Single replacements in a minibinder designed against an ArsR family regulator

The starting design was a helical minibinder of 72 residues, modelled against an ArsR family transcriptional regulator from unclassified Candidatus Bathyarchaeota. It sat with its third and fourth helices on a mostly helical, largely nonpolar face of the target. Nothing was measured in the laboratory: structures and outcomes alike were computed predictions.

Target sequence: MKITIDDEILAIYEDLPEVFKLGDVRERIKKKIPLPTLHVNLERMIKVGLISRIEIPNKKTRRYHRNFKNLKEWFEVCVVKPLKEKRKEETIKV

Starting design: MKTLAELFKEFIELLEKGAPEEDLMKVAKQIKDSEPSDKEKEKAVDEIFKTTPPSMLIKFQQSFMELLAKLQ

Backbone model:
């Protein structure tokens, strides 16, 4: 099943602190997103590598790490950089 | 000869219309085999970010990586 992430959440990604809480997301989005839906979107962002879950001892609130400056950097790192340039080991013209 | 930017756009268009996996696989193979330079990569990313909703770029990443794994 394809992952769907809310465009409004993605739009504020680069404005999030490097270490953030769920509340930081809620205060930056224009529309009200139900808490369960917000949690689902954050889990999907973890799955695609946009954010990481941080476990902080003795803290009741979950923390997350924003892994990239913006979505462009994420796409470059996760999709584009793995594309081989004219590789030493792969020659189309033998 | 298609540019990397054109190939990215084709892949997204196919995703948007729910094209069969065979069509997506063809374009994914073309992208893989294009062996783009850093300049071509930069240009393609700039173009696709101007014209594509972020949520679709998420779907791109997922679909493309799945298909690359199958192109072994």
């Amino acid at each position: 099943m394809k992952i769907t992430i809310d465009d409004e959440i993605l739009a504020i990604y680069e404005d999030l602190p490097e270490v953030f809480k769920l509340g930081d997301v809620r205060e930056r989005i224009k529309k009200k997103i139900p808490l369960p839906t917000l949690h689902v979107n954050l889990e999907r962002m973890i799955k695609v590598g946009l954010i990481s879950r941080i476990e902080i001892p003795n803290k009741k609130t979950r923390r997350y790490h924003r892994n990239f400056k913006n979505l462009k950097e994420w796409f470059e790192v996760c999709v584009v950089k793995p594309l081989k340039e004219k590789r030493k080991e792969e020659t189309i013209k033998v | 000869m298609k540019t990397l930017a054109e190939l990215f756009k084709e892949f997204i268009e196919l995703l948007e219309k729910g094209a069969p996996e065979e069509d997506l696989m063809k374009v994914a193979k073309q992208i893989k085999d294009s062996e783009p330079s850093d300049k071509e990569k930069e240009k393609a990313v700039d173009e696709i970010f101007k014209t594509t909703p972020p949520s679709m770029l998420i779907k791109f990443q997922q679909s493309f990586m799945e298909l690359l794994a199958k192109l072994q």

At the centre of the interface, binder Phe8, Phe49, Leu57 and Phe60 gathered around target Phe75, while binder Val45 lay against target Lys72, Glu76 and Val80. The fourth helix ran from target Asp7, hydrogen bonded by binder Ser55, to target Val79 and Leu83, covered by binder Phe64. Salt bridges joined binder Lys41 to target Glu85 and binder Asp46 to target Lys72. Each design was made from the best one so far, called the reference, and a replacement was carried forward only if it improved the prediction.

Alanine in place of Val45, in the binder's third helix, was predicted to be strongly unfavorable for binding. The alanine touched target Phe75 but gave up the valine's contacts with Lys72, Glu76 and Val80. Nearby, binder Phe49 lost contact with target Phe75 as binder Ile48 gained it. A methyl group was probably too small to fill this space and support the surrounding packing.

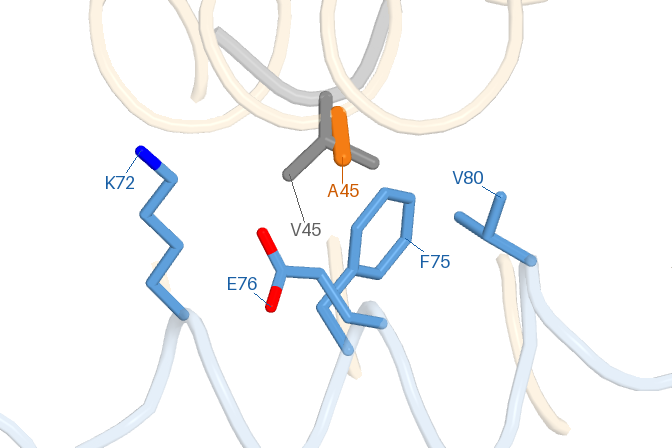
Alanine (orange) in place of binder Val45 (gray), with target Lys72, Phe75, Glu76 and Val80 in blue. The close-ups each come from a single predicted structure, whose polar contacts are dashed; some don't hold up in repeat predictions, and the text doesn't count them.

The predicted affinity of the design with aspartate in place of Glu35 was maintained. In this binder loop, glutamate had rested on target Lys86. Aspartate lay along target Glu85, Lys86 and Arg87, forming a hydrogen bond to the Lys86 backbone and a salt bridge with Arg87. Nonpolar contacts lost elsewhere, including that of binder Pro36 with target Leu83, may have offset these gains.

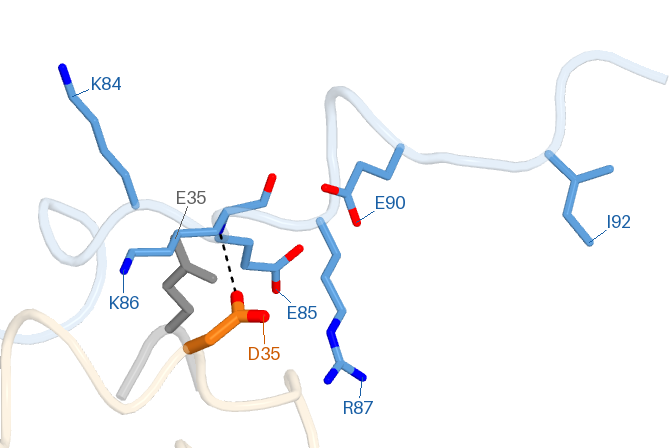
Aspartate in place of binder Glu35, with target Glu85, Lys86 and Arg87.

In the mutant with serine in place of Asp46, modelled binding was preserved. The third-helix aspartate had paired with target Lys72, whereas serine found no lasting partner. The salt bridge therefore seemed to contribute little, as is common when water competes for both charges.

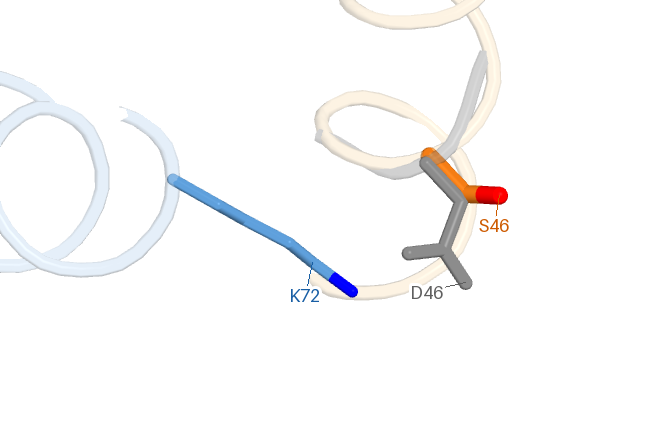
Serine in place of binder Asp46, with target Lys72.

Versus the reference, the design with serine in place of Glu35 was predicted to bind about equally well. The short side chain left target Lys86 and only grazed Arg87. Elsewhere, binder Lys41 lost its hydrogen bond to the backbone of target Leu83, and binder Asp38 no longer sat near the like charge of target Glu85. The loop apparently did not need an acid here.

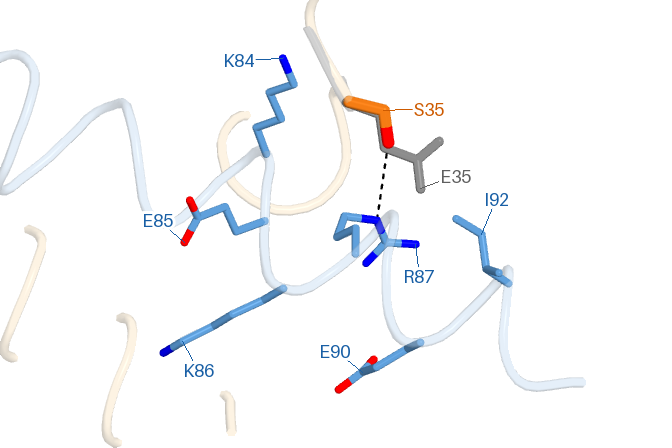
Serine in place of binder Glu35, with target Lys86 and Arg87.

Introduced into the fourth helix, glutamate in place of Ile58 severely compromised the computed affinity. Isoleucine had occupied a hydrophobic patch formed by target Ile3, Ile5, Leu10, Val48 and Trp74, of which glutamate reached only Ile5 and Val48. Binder Phe60 also parted from target Val79, and binder Gln62 from target Ile3. The likely cost was that of stripping water from a carboxylate among nonpolar side chains, with no positive charge to compensate.

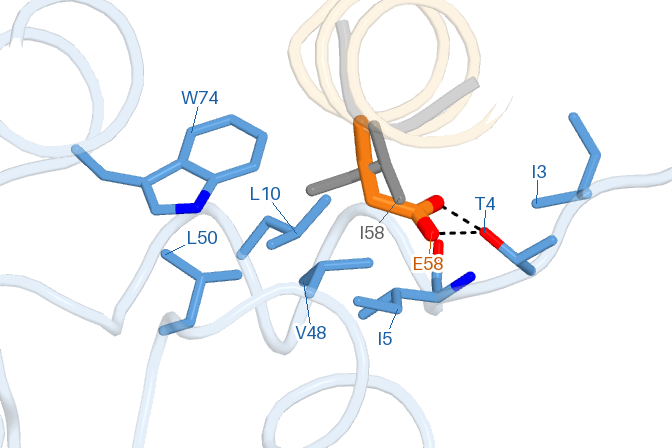
Glutamate in place of binder Ile58, with target Ile3, Ile5, Leu10, Val48 and Trp74.

Isoleucine in place of Met65, farther along the same helix, was expected to leave affinity intact. Methionine had leaned on target Val79, while the shorter, branched isoleucine merely brushed Cys78. The methionine contact appeared dispensable, perhaps because binder Phe60, Gln61 and Phe64 still covered that valine.

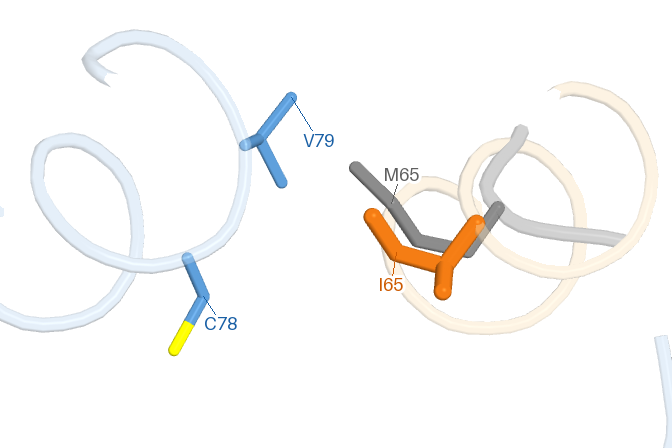
Isoleucine in place of binder Met65, with target Cys78 and Val79.

Glutamate in place of Asp46 was neutral for predicted binding. The longer acid kept the salt bridge with target Lys72, although binder Leu57 slipped away from target Phe75. Together with the serine design, this suggested that neither reach nor charge mattered much at position 46.

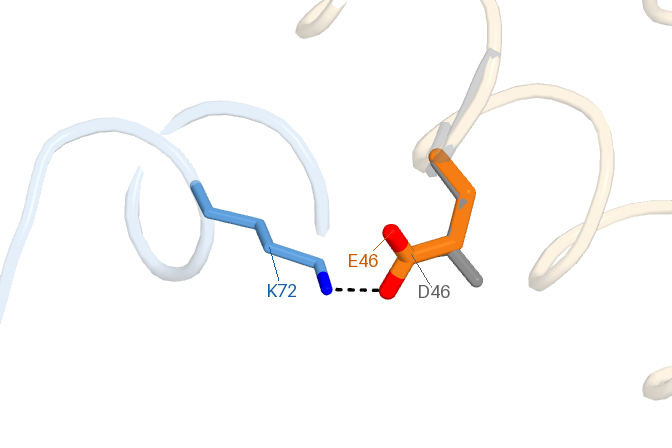
Glutamate in place of binder Asp46, with target Lys72.

With leucine in place of Glu35, the design's computed affinity held steady. Leucine retained the contact with target Lys86 and extended it to Lys84 and Glu85. These charged, flexible neighbors presumably offered a nonpolar side chain too little burial for the added contact to help.

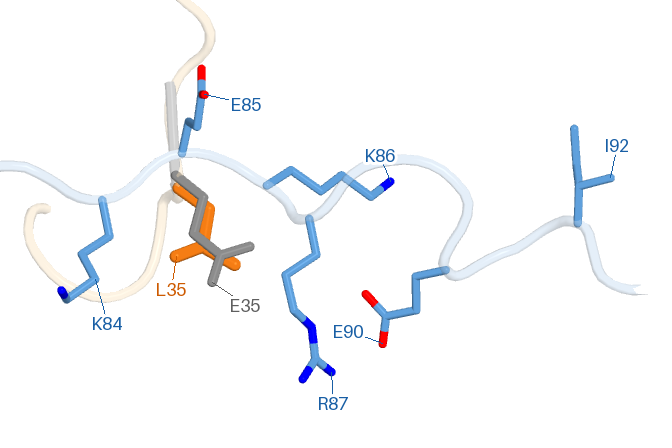
Leucine in place of binder Glu35, with target Lys84, Glu85 and Lys86.

The mutant carrying histidine in place of Pro54 retained its predicted binding. At the start of the fourth helix, histidine lay against target Leu10 and Leu71, just as proline had. The site accommodated the larger, more polar ring without supplying a new partner for it.

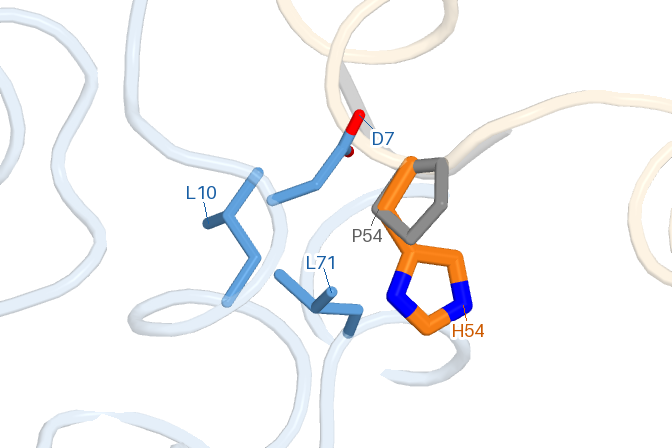
Histidine in place of binder Pro54, with target Asp7, Leu10 and Leu71.

Compared with the reference, still the starting design, the binder with tyrosine in place of Phe8 was predicted to bind far worse. Phenylalanine had reached from the first helix to target Phe75 and Val80. Tyrosine kept only Val80, and a new contact between binder Lys59 and target Lys2 did not make up the loss. The added hydroxyl was probably ill suited to this nonpolar cluster, where it would need both room and a hydrogen bond partner.

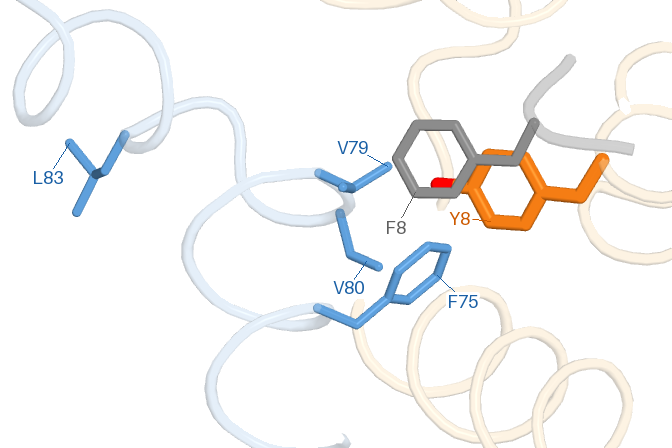
Tyrosine in place of binder Phe8, with target Phe75, Val79, Val80 and Leu83.

When phenylalanine was introduced in place of Met65, the modelled affinity was compromised. The ring touched target Val79, as methionine had, but the adjacent binder Phe64 lost its own contact with that residue. Since isoleucine had been tolerated, the fault plausibly lay in a bulky, rigid ring crowding its neighbor.

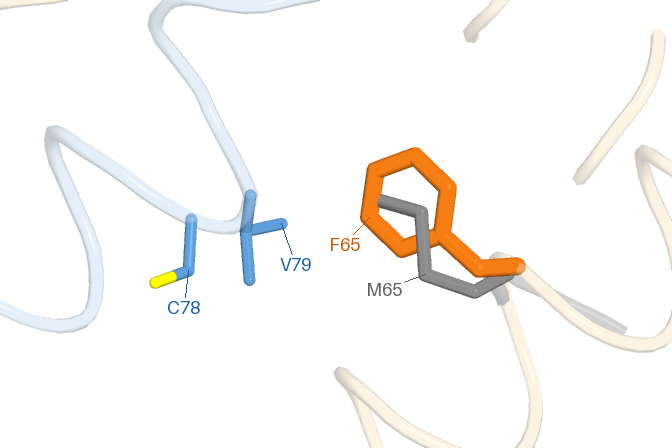
Phenylalanine in place of binder Met65, with target Cys78 and Val79.

Methionine in place of Val45 was expected to leave affinity essentially unchanged. It preserved the valine's contacts with target Lys72, Glu76 and Val80 and also reached Phe75. Set beside the alanine design, this implied that the position needed a minimum of nonpolar bulk and gained little from more.

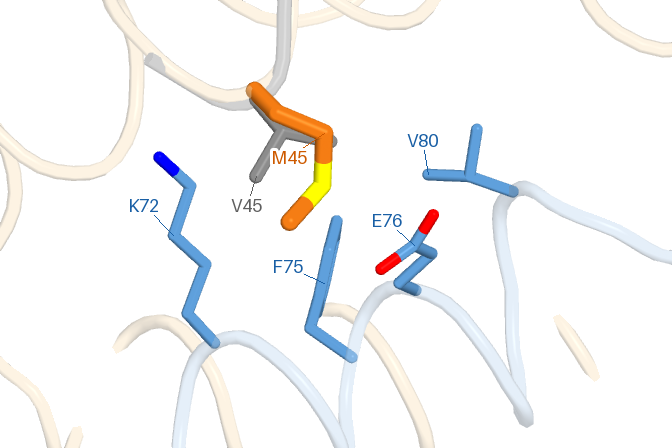
Methionine in place of binder Val45, with target Lys72, Phe75, Glu76 and Val80.

Alanine in place of Ile58 was computed to be neutral for binding. It vacated most of the hydrophobic patch, leaving only glancing contacts with target Ile5, Val48 and Trp74. Binder Lys59 meanwhile met target Ile3, and binder Gln61 met target Val48, possibly in compensation. That so small a residue sufficed pointed to charge, more than lost packing, as the trouble with glutamate here.

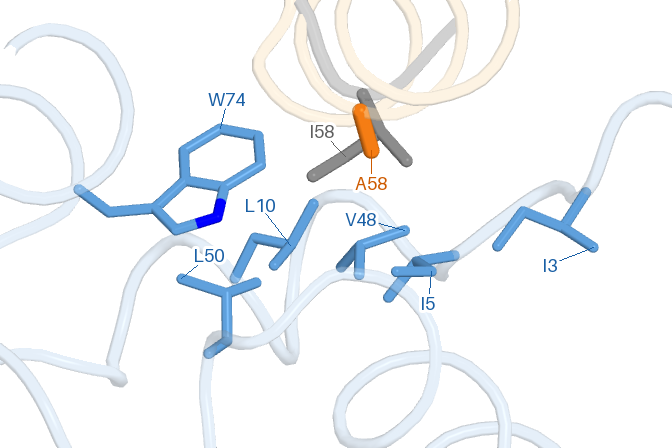
Alanine in place of binder Ile58, with target Ile3, Ile5, Val48 and Trp74.

The predicted affinity of the design with isoleucine in place of Leu57 increased. Both isomers rested on target Phe75 from the fourth helix, and the change removed contacts of binder Ile58 with target Val48 and of binder Phe60 with target Val79. The contacts thus did not explain the gain, although branching nearer the backbone may have fitted the aromatic ring better. This design became the reference.

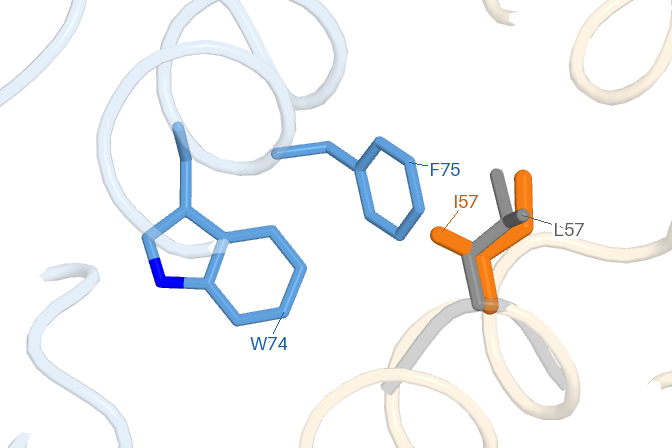
Isoleucine in place of binder Leu57, with target Trp74 and Phe75.

In the mutant with arginine in place of Glu35, made on the Ile57 background, predicted binding was preserved. The contact shifted from target Lys86 to Lys84 and Glu85, putting the new positive charge close to those of target Lys84 and Arg87. Even a charge reversal was tolerated in this loop, perhaps because solvent screened the repulsion.

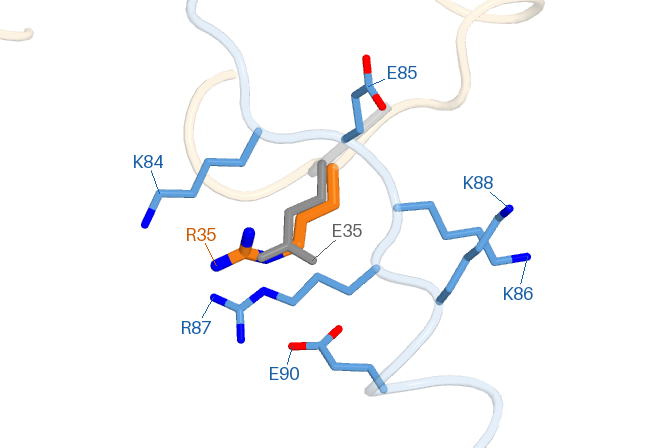
Arginine in place of binder Glu35, with target Lys84, Glu85, Lys86 and Arg87.

Versus the reference, the design with glutamate in place of Lys41 was predicted to bind better. In the reference, this third-helix lysine touched target Val80 and hydrogen bonded to the Leu83 backbone, but no longer paired with Glu85. Glutamate stayed on Val80 and formed a salt bridge with target Lys84, despite lying near the acidic Glu76. Binder Ile31 and Lys32 also gained backbone hydrogen bonds to target Arg87, while binder Leu4 and Pro36 left target Leu83 and binder Phe8 left target Val80. An acid may have better suited this lysine- and arginine-rich stretch of the target, though the salt bridge could not be separated from the wider rearrangement. Glu41 joined Ile57 in the reference.

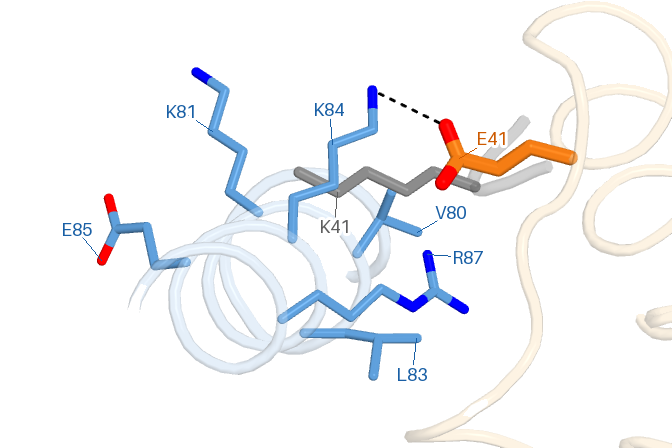
Glutamate in place of binder Lys41, with target Val80, Leu83, Lys84, Glu85 and Arg87.

Introduced near the binder's C terminus, proline in place of Leu71 conserved the computed affinity. The leucine backbone had made a hydrogen bond to target Lys86, whereas proline had no persistent contact with the target. A bond so close to a chain end, where fraying is common, probably contributed little.

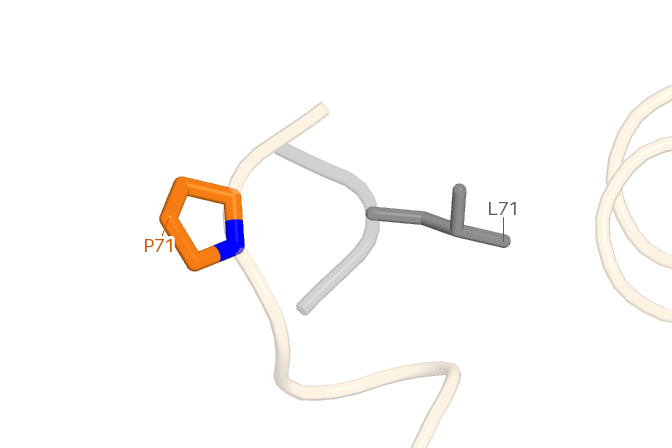
Proline in place of binder Leu71, with the old binder overlaid on the new pose and no target residue near enough to draw.

Isoleucine in place of Val45 was expected to leave affinity intact. In the current reference, valine contacted target Lys72 and Phe75. Isoleucine kept both and added Val80, and binder Glu41 was no longer close to target Glu76. As with methionine, extra nonpolar bulk was accommodated without evident benefit, so valine was retained.

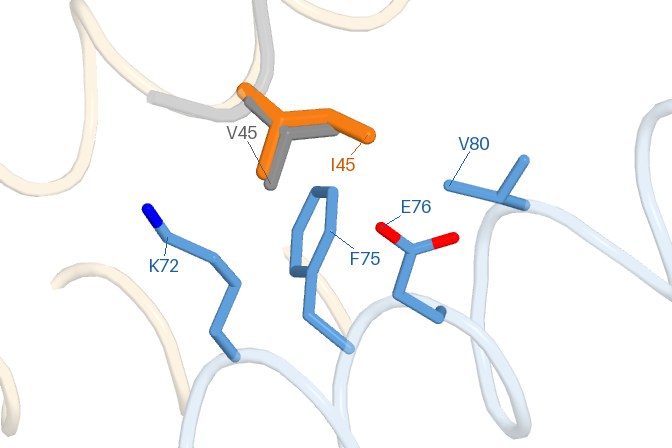
Isoleucine in place of binder Val45, with target Lys72, Phe75, Glu76 and Val80.

Threonine in place of Lys59, in the fourth helix, was predicted to be neutral for binding. Lysine had lain against target Thr4, while threonine only skimmed Ile3, and binder Gln62 picked up a contact with target Val48. The lysine had formed no salt bridge with the target, which may explain why its charge was not missed.

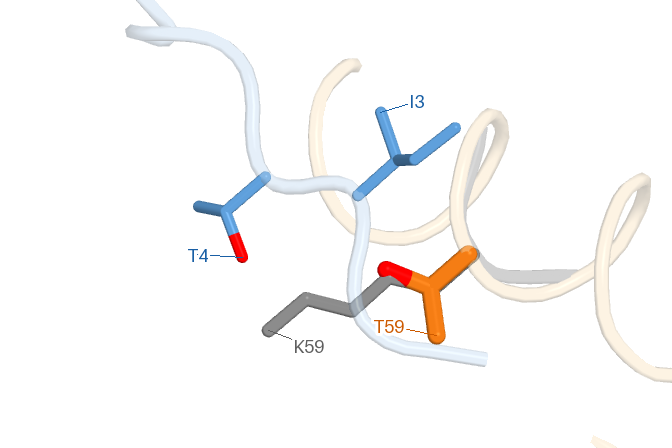
Threonine in place of binder Lys59, with target Ile3 and Thr4.

The best design overall carried glutamate in place of Lys41 and isoleucine in place of Leu57. It was predicted to bind better than the starting design, and its interface was modelled with confidence.

Final design: MKTLAELFKEFIELLEKGAPEEDLMKVAKQIKDSEPSDKEEEKAVDEIFKTTPPSMIIKFQQSFMELLAKLQ

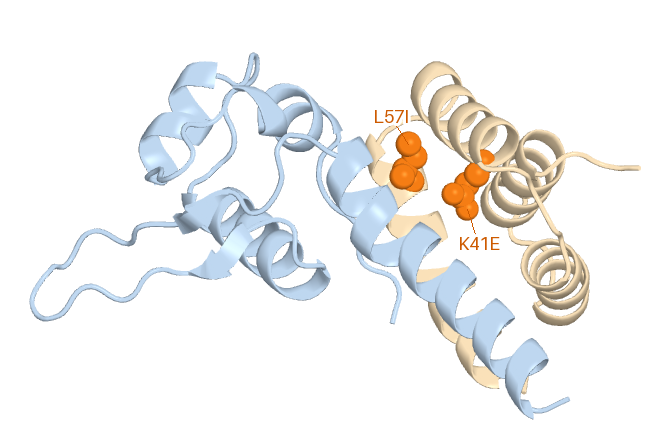
The final complex, with the target in pale blue, the binder in pale orange, and binder Glu41 and Ile57 as orange spheres.

Taken together, the predictions favored a nonpolar enclosure for target Phe75, supplied in the final design by binder Phe8, Val45, Ile48, Phe49, Ile57 and Phe60. Within it, they preferred phenylalanine to tyrosine at position 8, isoleucine to leucine at 57, and a hydrophobic side chain at least as large as valine at 45. Beside this core, they favored glutamate at binder position 41, within reach of target Lys84. Binder Phe64 on target Val79 and Leu83, and binder Ser55 on target Asp7, appeared in both the starting and final interfaces but were never varied. Binder positions 35, 46, 54, 59 and 71 accepted the replacements tried without gain. The features to avoid, according to the predictions, were a ring hydroxyl at binder position 8, too small a residue at 45, a bulky aromatic at 65, and a negative charge at 58, where either isoleucine or alanine suited the target's hydrophobic patch.